The target is a bacteriocin immunity protein from Brochothrix, or possibly one domain of it.

Target sequence: MVNWYASGDERAKEAVKLISETIDTLSKNNHTPLITVLKEGYKELEKPTQSPALILSRLQLSISGCLMKNDIILSNESQKLLSQLSALSHIRYGS

Starting nanobody, numbered sequentially like the target: QVQLQESGGGLVQAGGSLRLSCAASGNDFGSYYMGWYRQAPGKEREFVAAIWGKRVTDYADSVKGRFTISRDNAKNTVYLQMNSLKPEDTAVYYCASRGDKYWGQGTQVTVSS

The two are predicted to dock like this:
Amino acid sequence: MVNWYASGDERAKEAVKLISETIDTLSKNNHTPLITVLKEGYKELEKPTQSPALILSRLQLSISGCLMKNDIILSNESQKLLSQLSALSHIRYGS
Amino acid sequence: QVQLQESGGGLVQAGGSLRLSCAASGNDFGSYYMGWYRQAPGKEREFVAAIWGKRVTDYADSVKGRFTISRDNAKNTVYLQMNSLKPEDTAVYYCASRGDKYWGQGTQVTVSS
């Protein structure tokens, strides 16, 4: 396995970690719709019915839609974590 | 691969308090979600409380204001403080991690009137 390649299981584990860290940067008063989206992604990645790559692609669409619909303003920290999460959905080498 | 062990259950009078503990062992990176569920005789298992990381918590309506979930991430342990207990809180309480992916064996809580 090359260093920049992640297996589906390793990708899911890293995604779960990033989702967790992101939720910790959010506020129930201002970010409840995004927290909900992230909780759903967490649960699906822990008990997947599809590949992690497919789950992450759908999650990214849900996040983007949520941010737009709700005019959510993110802290610098939240934006960095979501960017790292998005980058996982773009890794498509190997299995 | 994750083992969960509940403790702290027992018999208590209505109005009393108990604190349940759930210790996770094994290699559980990302055990971000820790939750409590309960099952009374003849009923389906129901959600009680969950903690997502450090501070985001969810509670079933039936326990809001009476139960408090907390965790010590360094020990990978979650707690359920149960105050103002009622006979209808009688159940086996189960700890779950990573959503409902892993479950403990349960600890009995019995609340007498």

The structures and effects described here are predictions from a structural model and have not been verified by experiment.

The first step made the edit R55V in the nanobody's CDR2 loop, where Arg55 hydrogen-bonded to the backbone of target Asp24 and Leu26. R55V was predicted to impair binding severely, and the starting design remained the template, the best design so far. The variant could not be placed reliably on the target, perhaps because valine's short hydrocarbon side chain cannot donate hydrogen bonds to backbone carbonyls.

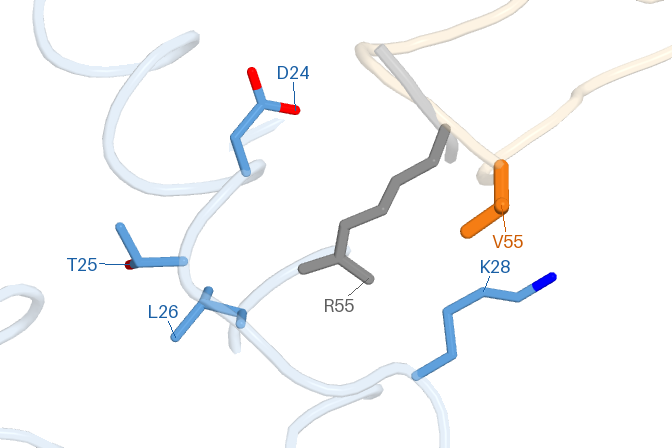
R55V beside target Asp24, Thr25, Leu26 and Lys28, with the old side chain gray, the new one orange and the target's residues blue. Only one of the repeated predictions is pictured each time, with dashes for its possible hydrogen bonds; some don't hold up in repeat predictions, and the text doesn't count them.

The second step combined Y32K in CDR1 with V56L and D58W in CDR2. Tyr32 lay against target Ser20, Ile23 and Tyr42, hydrogen-bonding to Asp24 and the Ser20 backbone; Val56 touched Ile23; and Asp58 formed a salt bridge with Lys39. The predicted affinity trailed far behind the template's, and no dependable binding geometry emerged. Losing either the aromatic ring or the charge pair could have been responsible.

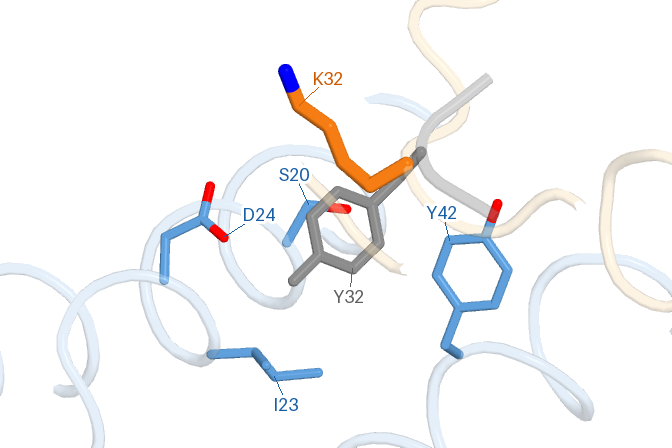
Y32K, overlaid on the template's pose, with target Ser20, Ile23, Asp24 and Tyr42.

Next came F29D, G30V and Y33H, all in CDR1. Phe29 had no lasting target contact, Gly30 grazed target Tyr42 and Glu46, and Tyr33 rested on Tyr42 and hydrogen-bonded to it through its own backbone. The variant was modelled to bind more tightly and became the template. His33 still rested on Tyr42 but without the hydrogen bond, Asp29 and Val30 made no persistent contacts, and the binder's Asp100 lost a salt bridge to target Lys47. These contacts did not explain the gain.

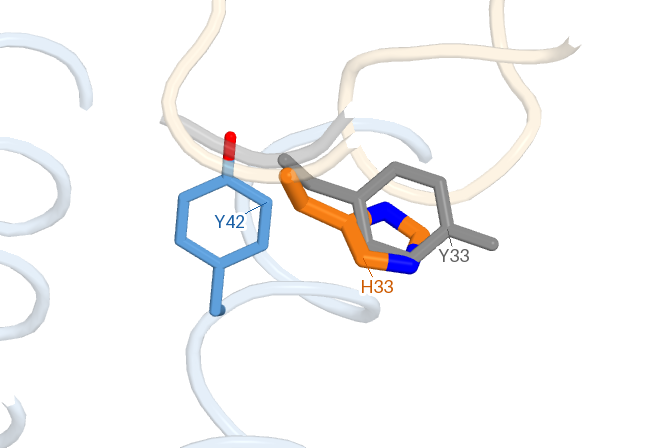
Y33H beside target Tyr42.

The fourth step, H33W, enlarged the ring lying against target Tyr42. The predicted affinity declined, so His33 stayed. Trp33 kept the packing and restored both the backbone hydrogen bond and the Asp100 salt bridge, while the binder's Asp58 lost a salt bridge to target Lys28. That loss may have mattered, but the mixed changes offered no clear cause.

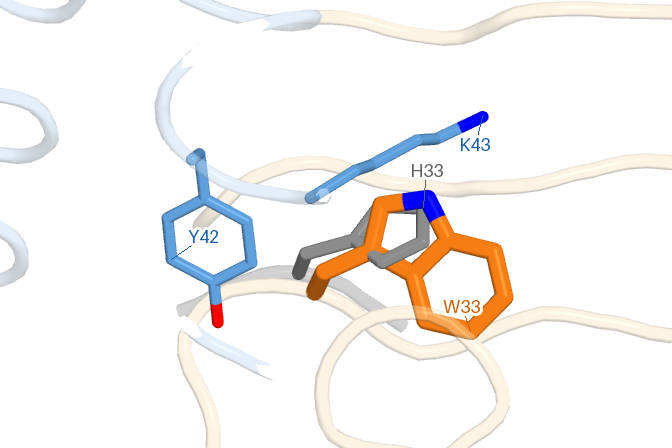
H33W with target Tyr42 and Lys43.

D100G then removed a CDR3 side chain that only brushed target Lys47. The edit was expected to leave the binder much less able to bind and was dropped. Gly100 also brushed Lys47, but the binder's neighboring Lys101 lost its packing against Lys47 and its hydrogen bond to the Glu46 backbone. The cost may therefore have been indirect, arising from contacts that Lys101 made in this particular template.

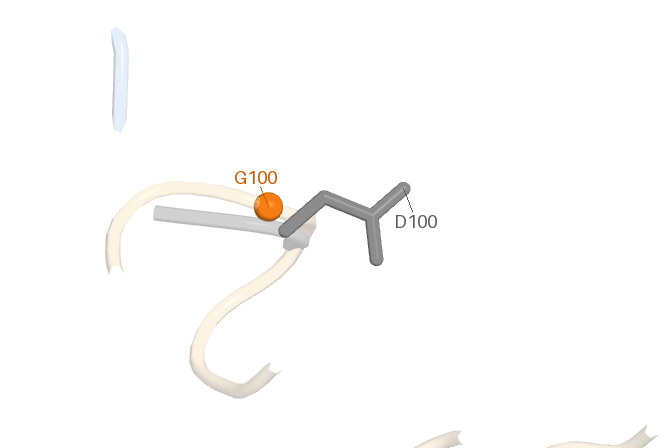
D100G, with no target residue near enough to be drawn.

The sixth step joined D28T and V30G in CDR1 to G99V in CDR3. The binder's Asp28 and Val30 had no lasting contacts, and Gly99 only skimmed target Tyr42, Lys43 and Lys47. Together the edits were predicted to improve binding, and all were carried forward. Val99 fitted against Tyr42, Lys43 and Glu46, Thr28 stayed clear, and the restored Gly30 grazed Tyr42 and Glu46. The binder's Tyr32 reached target Val16 and Lys17, and His33 gained the backbone hydrogen bond to Tyr42, although Lys101 slipped off Lys47. Valine plausibly filled space that glycine had left empty, but its contribution was not isolated.

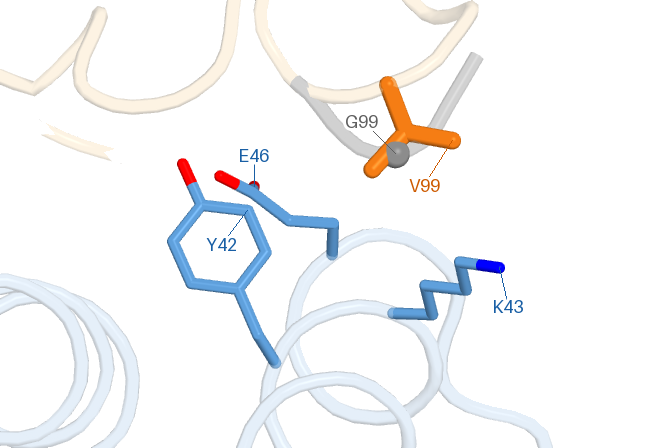
G99V with target Tyr42, Lys43 and Glu46.

Y32W, R55I and D58Y followed. Tyr32 now covered target Val16, Lys17, Ser20 and Tyr42, Arg55 bonded to the backbone of Asp24 and Leu26, and Asp58 paired with Lys28 and Lys39. The computed affinity fell far short of the template's, with no trustworthy placement on the target. Removing both charged groups probably disrupted the polar contacts of CDR2, although the bulkier Trp32 may also have interfered.

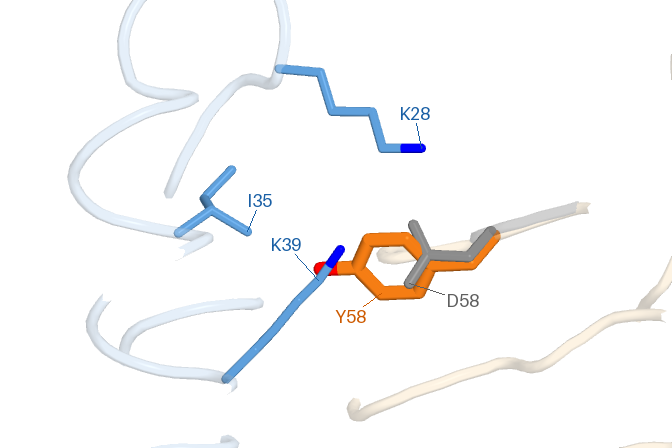
D58Y, overlaid on the template's pose, with target Lys28, Ile35 and Lys39.

The eighth step tried Y32F, D58N and V99T, altering the tyrosine on target Val16, Lys17, Ser20 and Tyr42, the aspartate between Lys28 and Lys39, and the valine against Tyr42, Lys43 and Glu46. The complex was predicted to be far weaker than the template's, and its geometry was uncertain. The edits nearly preserved shape while removing a hydroxyl, neutralizing a charge and making a hydrophobic contact polar, which suggested that shape alone was insufficient at one or more of these sites.

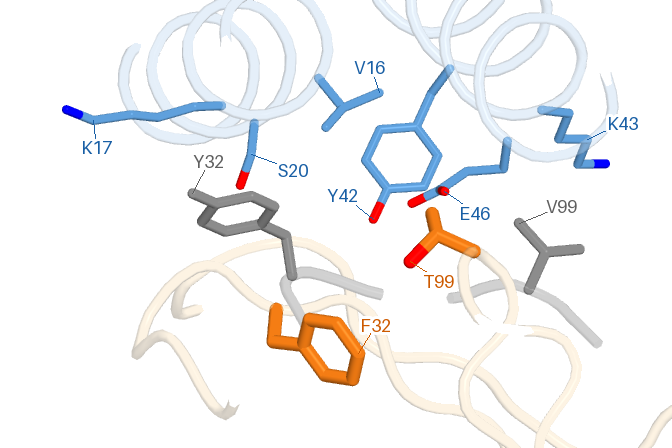
Y32F and V99T, overlaid on the template's pose, with target Val16, Lys17, Ser20, Tyr42, Lys43 and Glu46.

W52Y, R98W and V99Y were then made together. Trp52 in CDR2 nestled against target Ile23, Lys39, Tyr42 and Lys43, Arg98 in CDR3 formed a salt bridge with Glu46, and Val99 adjoined Tyr42, Lys43 and Glu46. The predicted affinity declined steeply, and the model found no convincing complex. A smaller ring at 52, the lost charge or crowding by two new CDR3 aromatics could each have contributed.

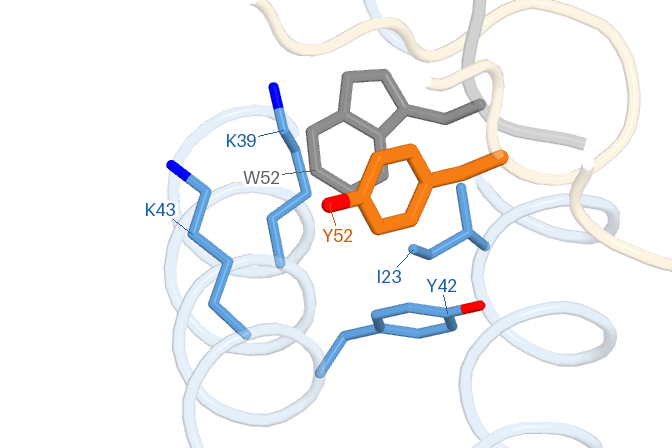
W52Y with target Ile23, Lys39, Tyr42 and Lys43.

The tenth step introduced S31T, H33W and M34R into CDR1. Of the old residues, only His33 consistently met the target, through packing and a backbone hydrogen bond to Tyr42. The variant was expected to bind about as well as the template, which was retained. Trp33 reproduced both interactions, while Thr31 and Arg34 added none, consistent with an essentially unchanged interface.

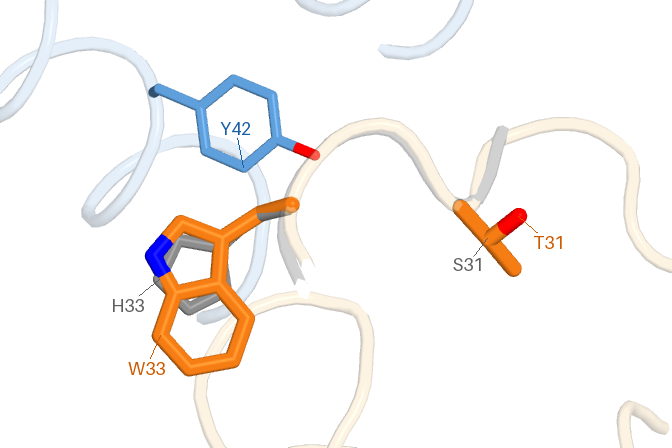
H33W and S31T with target Tyr42.

D100G was then tested on the current template, in which Asp100 leaned on target Lys47 and formed a salt bridge with it. The edit was predicted to make little difference to binding and was not adopted. Gly100 hardly reached Lys47, but the binder's Val99 gained a backbone hydrogen bond to it, which may have compensated. Lys101 had also already left Lys47, so it had less to lose than in the fifth step.

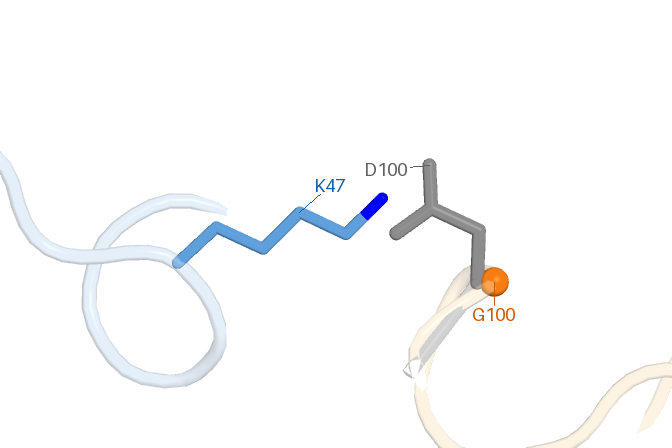
D100G beside target Lys47.

The twelfth step combined Y32I, G53A and R98N. Tyr32 spanned target Val16, Lys17, Ser20 and Tyr42, Gly53 in CDR2 skimmed Ser20 and Asp24, and Arg98 paired with Glu46. The modelled affinity was far below the template's. Ile32 retained only Ser20, Ala53 made the same slight contacts as glycine, and Asn98 still touched Glu46 but offered a neutral hydrogen bond in place of the salt bridge. Reduced packing and the lost charge pair were both plausible causes.

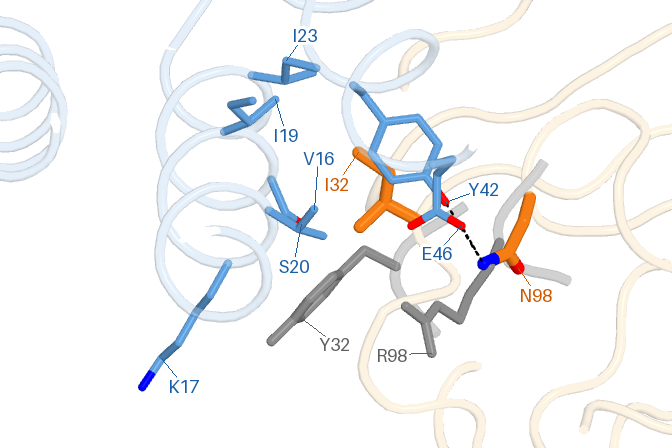
Y32I and R98N with target residues including Val16, Lys17, Ser20, Tyr42 and Glu46.

W52E next replaced the indole that lay against target Ile23, Lys39, Tyr42 and Lys43. The variant was computed to bind far less tightly than the template and had no well-defined position on the target. Although two lysines were nearby, a negative charge apparently could not substitute for a broad ring, which can cover isoleucine, tyrosine and the hydrocarbon stems of lysines.

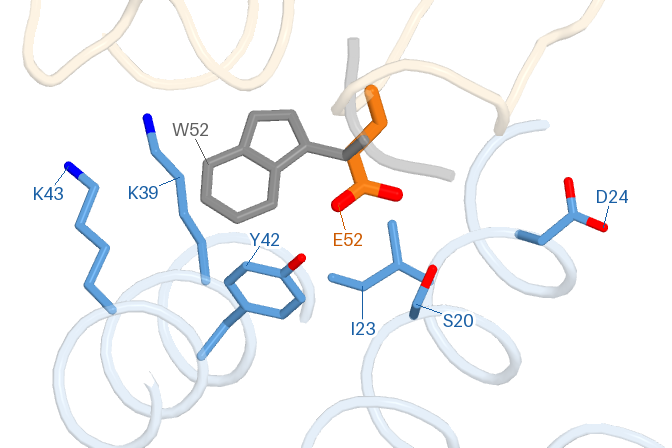
W52E with target Ser20, Ile23, Asp24, Lys39, Tyr42 and Lys43.

The fourteenth step made H33W alone, where His33 both packed against and hydrogen-bonded to target Tyr42. The predicted affinity held roughly steady, and histidine was kept. Trp33 preserved those contacts, while the binder's Val99 lost touch with target Lys43. As in its earlier appearances, the larger ring found no additional partner, which may explain why it brought no benefit.

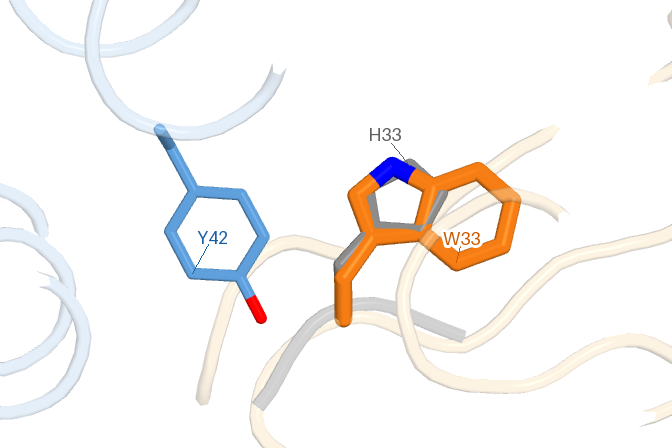
H33W beside target Tyr42.

R55Y then put an aromatic ring in place of the arginine bonded to the backbone of target Asp24 and Leu26. It was expected to leave the binder far less able to bind, and no reliable complex was obtained. Tyrosine can donate a hydrogen bond, but it probably could not mimic arginine's flexible reach, positive charge and multiple donors.

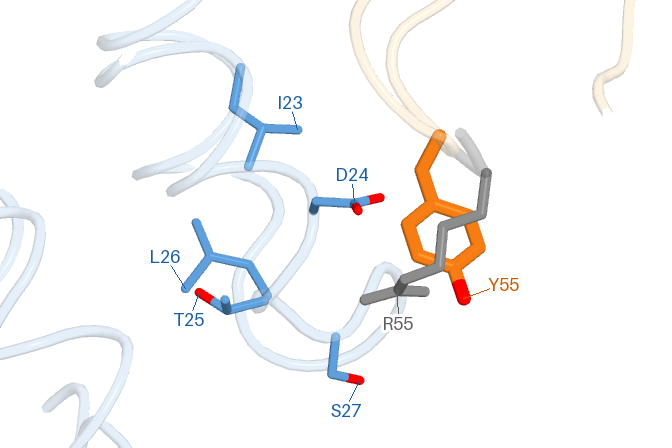
R55Y with target Ile23, Asp24, Thr25, Leu26 and Ser27.

The sixteenth step grouped R55I, D58A and D100G, affecting Arg55's bonds to the target backbone, Asp58's salt bridges to Lys28 and Lys39, and Asp100's to Lys47. The edits were predicted to impair binding greatly, leaving the binder's placement unresolved, and were discarded. Since D100G alone had been tolerated in this template, the two CDR2 edits were the likelier cause.

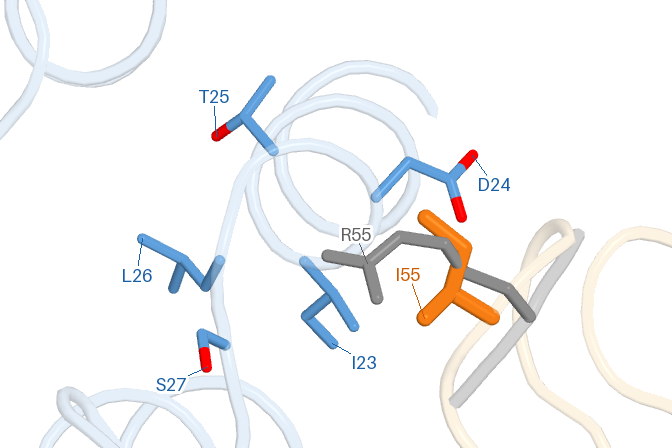
R55I, overlaid on the template's pose, with target residues Ile23 through Ser27.

V56Y then enlarged a CDR2 residue that touched only target Ile23. Its predicted affinity exceeded that of the template, and the edit was kept. Tyr56 extended across Ile23, Lys28, Ile35 and Lys39 and hydrogen-bonded to Asp24 through its backbone. The binder's Trp52 gained a backbone hydrogen bond to target Ser20, and Arg55 gained packing and a backbone hydrogen bond with Asp24, while Lys54 stopped packing there. The ring probably covered a nonpolar patch beyond valine's reach and helped seat the loop.

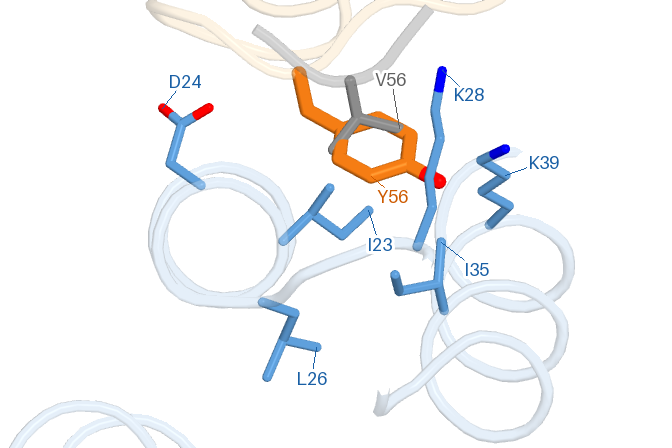
V56Y with target Ile23, Asp24, Leu26, Lys28, Ile35 and Lys39.

This variant was the best overall, with a confidently modelled interface and a predicted affinity far above that of the starting design. It carried D28T, F29D, Y33H, V56Y and G99V.

Final sequence: QVQLQESGGGLVQAGGSLRLSCAASGNTDGSYHMGWYRQAPGKEREFVAAIWGKRYTDYADSVKGRFTISRDNAKNTVYLQMNSLKPEDTAVYYCASRVDKYWGQGTQVTVSS

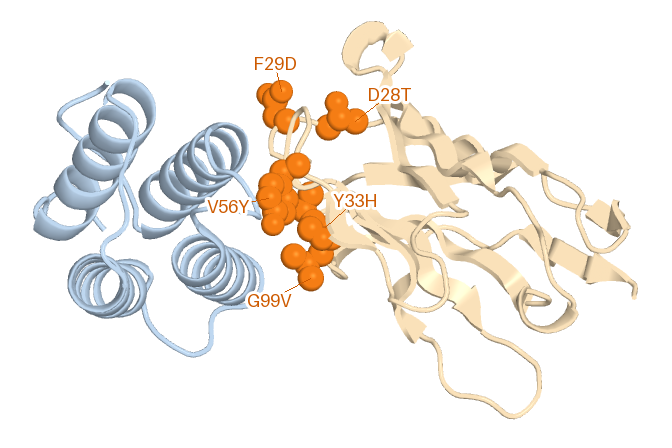
The whole final complex, with the target pale blue, the binder pale orange and the side chains that differ from the start as orange spheres.

Against this target, the predictions favored broad packing on the helical surface around Ile23 and Tyr42, bordered by polar contacts. The best single-edit evidence supported tryptophan at binder position 52, tyrosine at 56 to reach Ile35 and the nearby lysines, and arginine at 55 to bond with the backbone around Asp24. Grouped edits suggested, less certainly, tyrosine at 32 along Val16, Lys17 and Ser20, a compact hydrophobe such as valine at 99, aspartate at 58 facing Lys39, and arginine at 98 facing Glu46. Histidine sufficed at 33, where tryptophan was no better, and the value of Asp100 depended on its surroundings. The predictions argued against an acidic residue at 52, nonpolar or aromatic replacements for Arg55, and removing several charged contacts at once.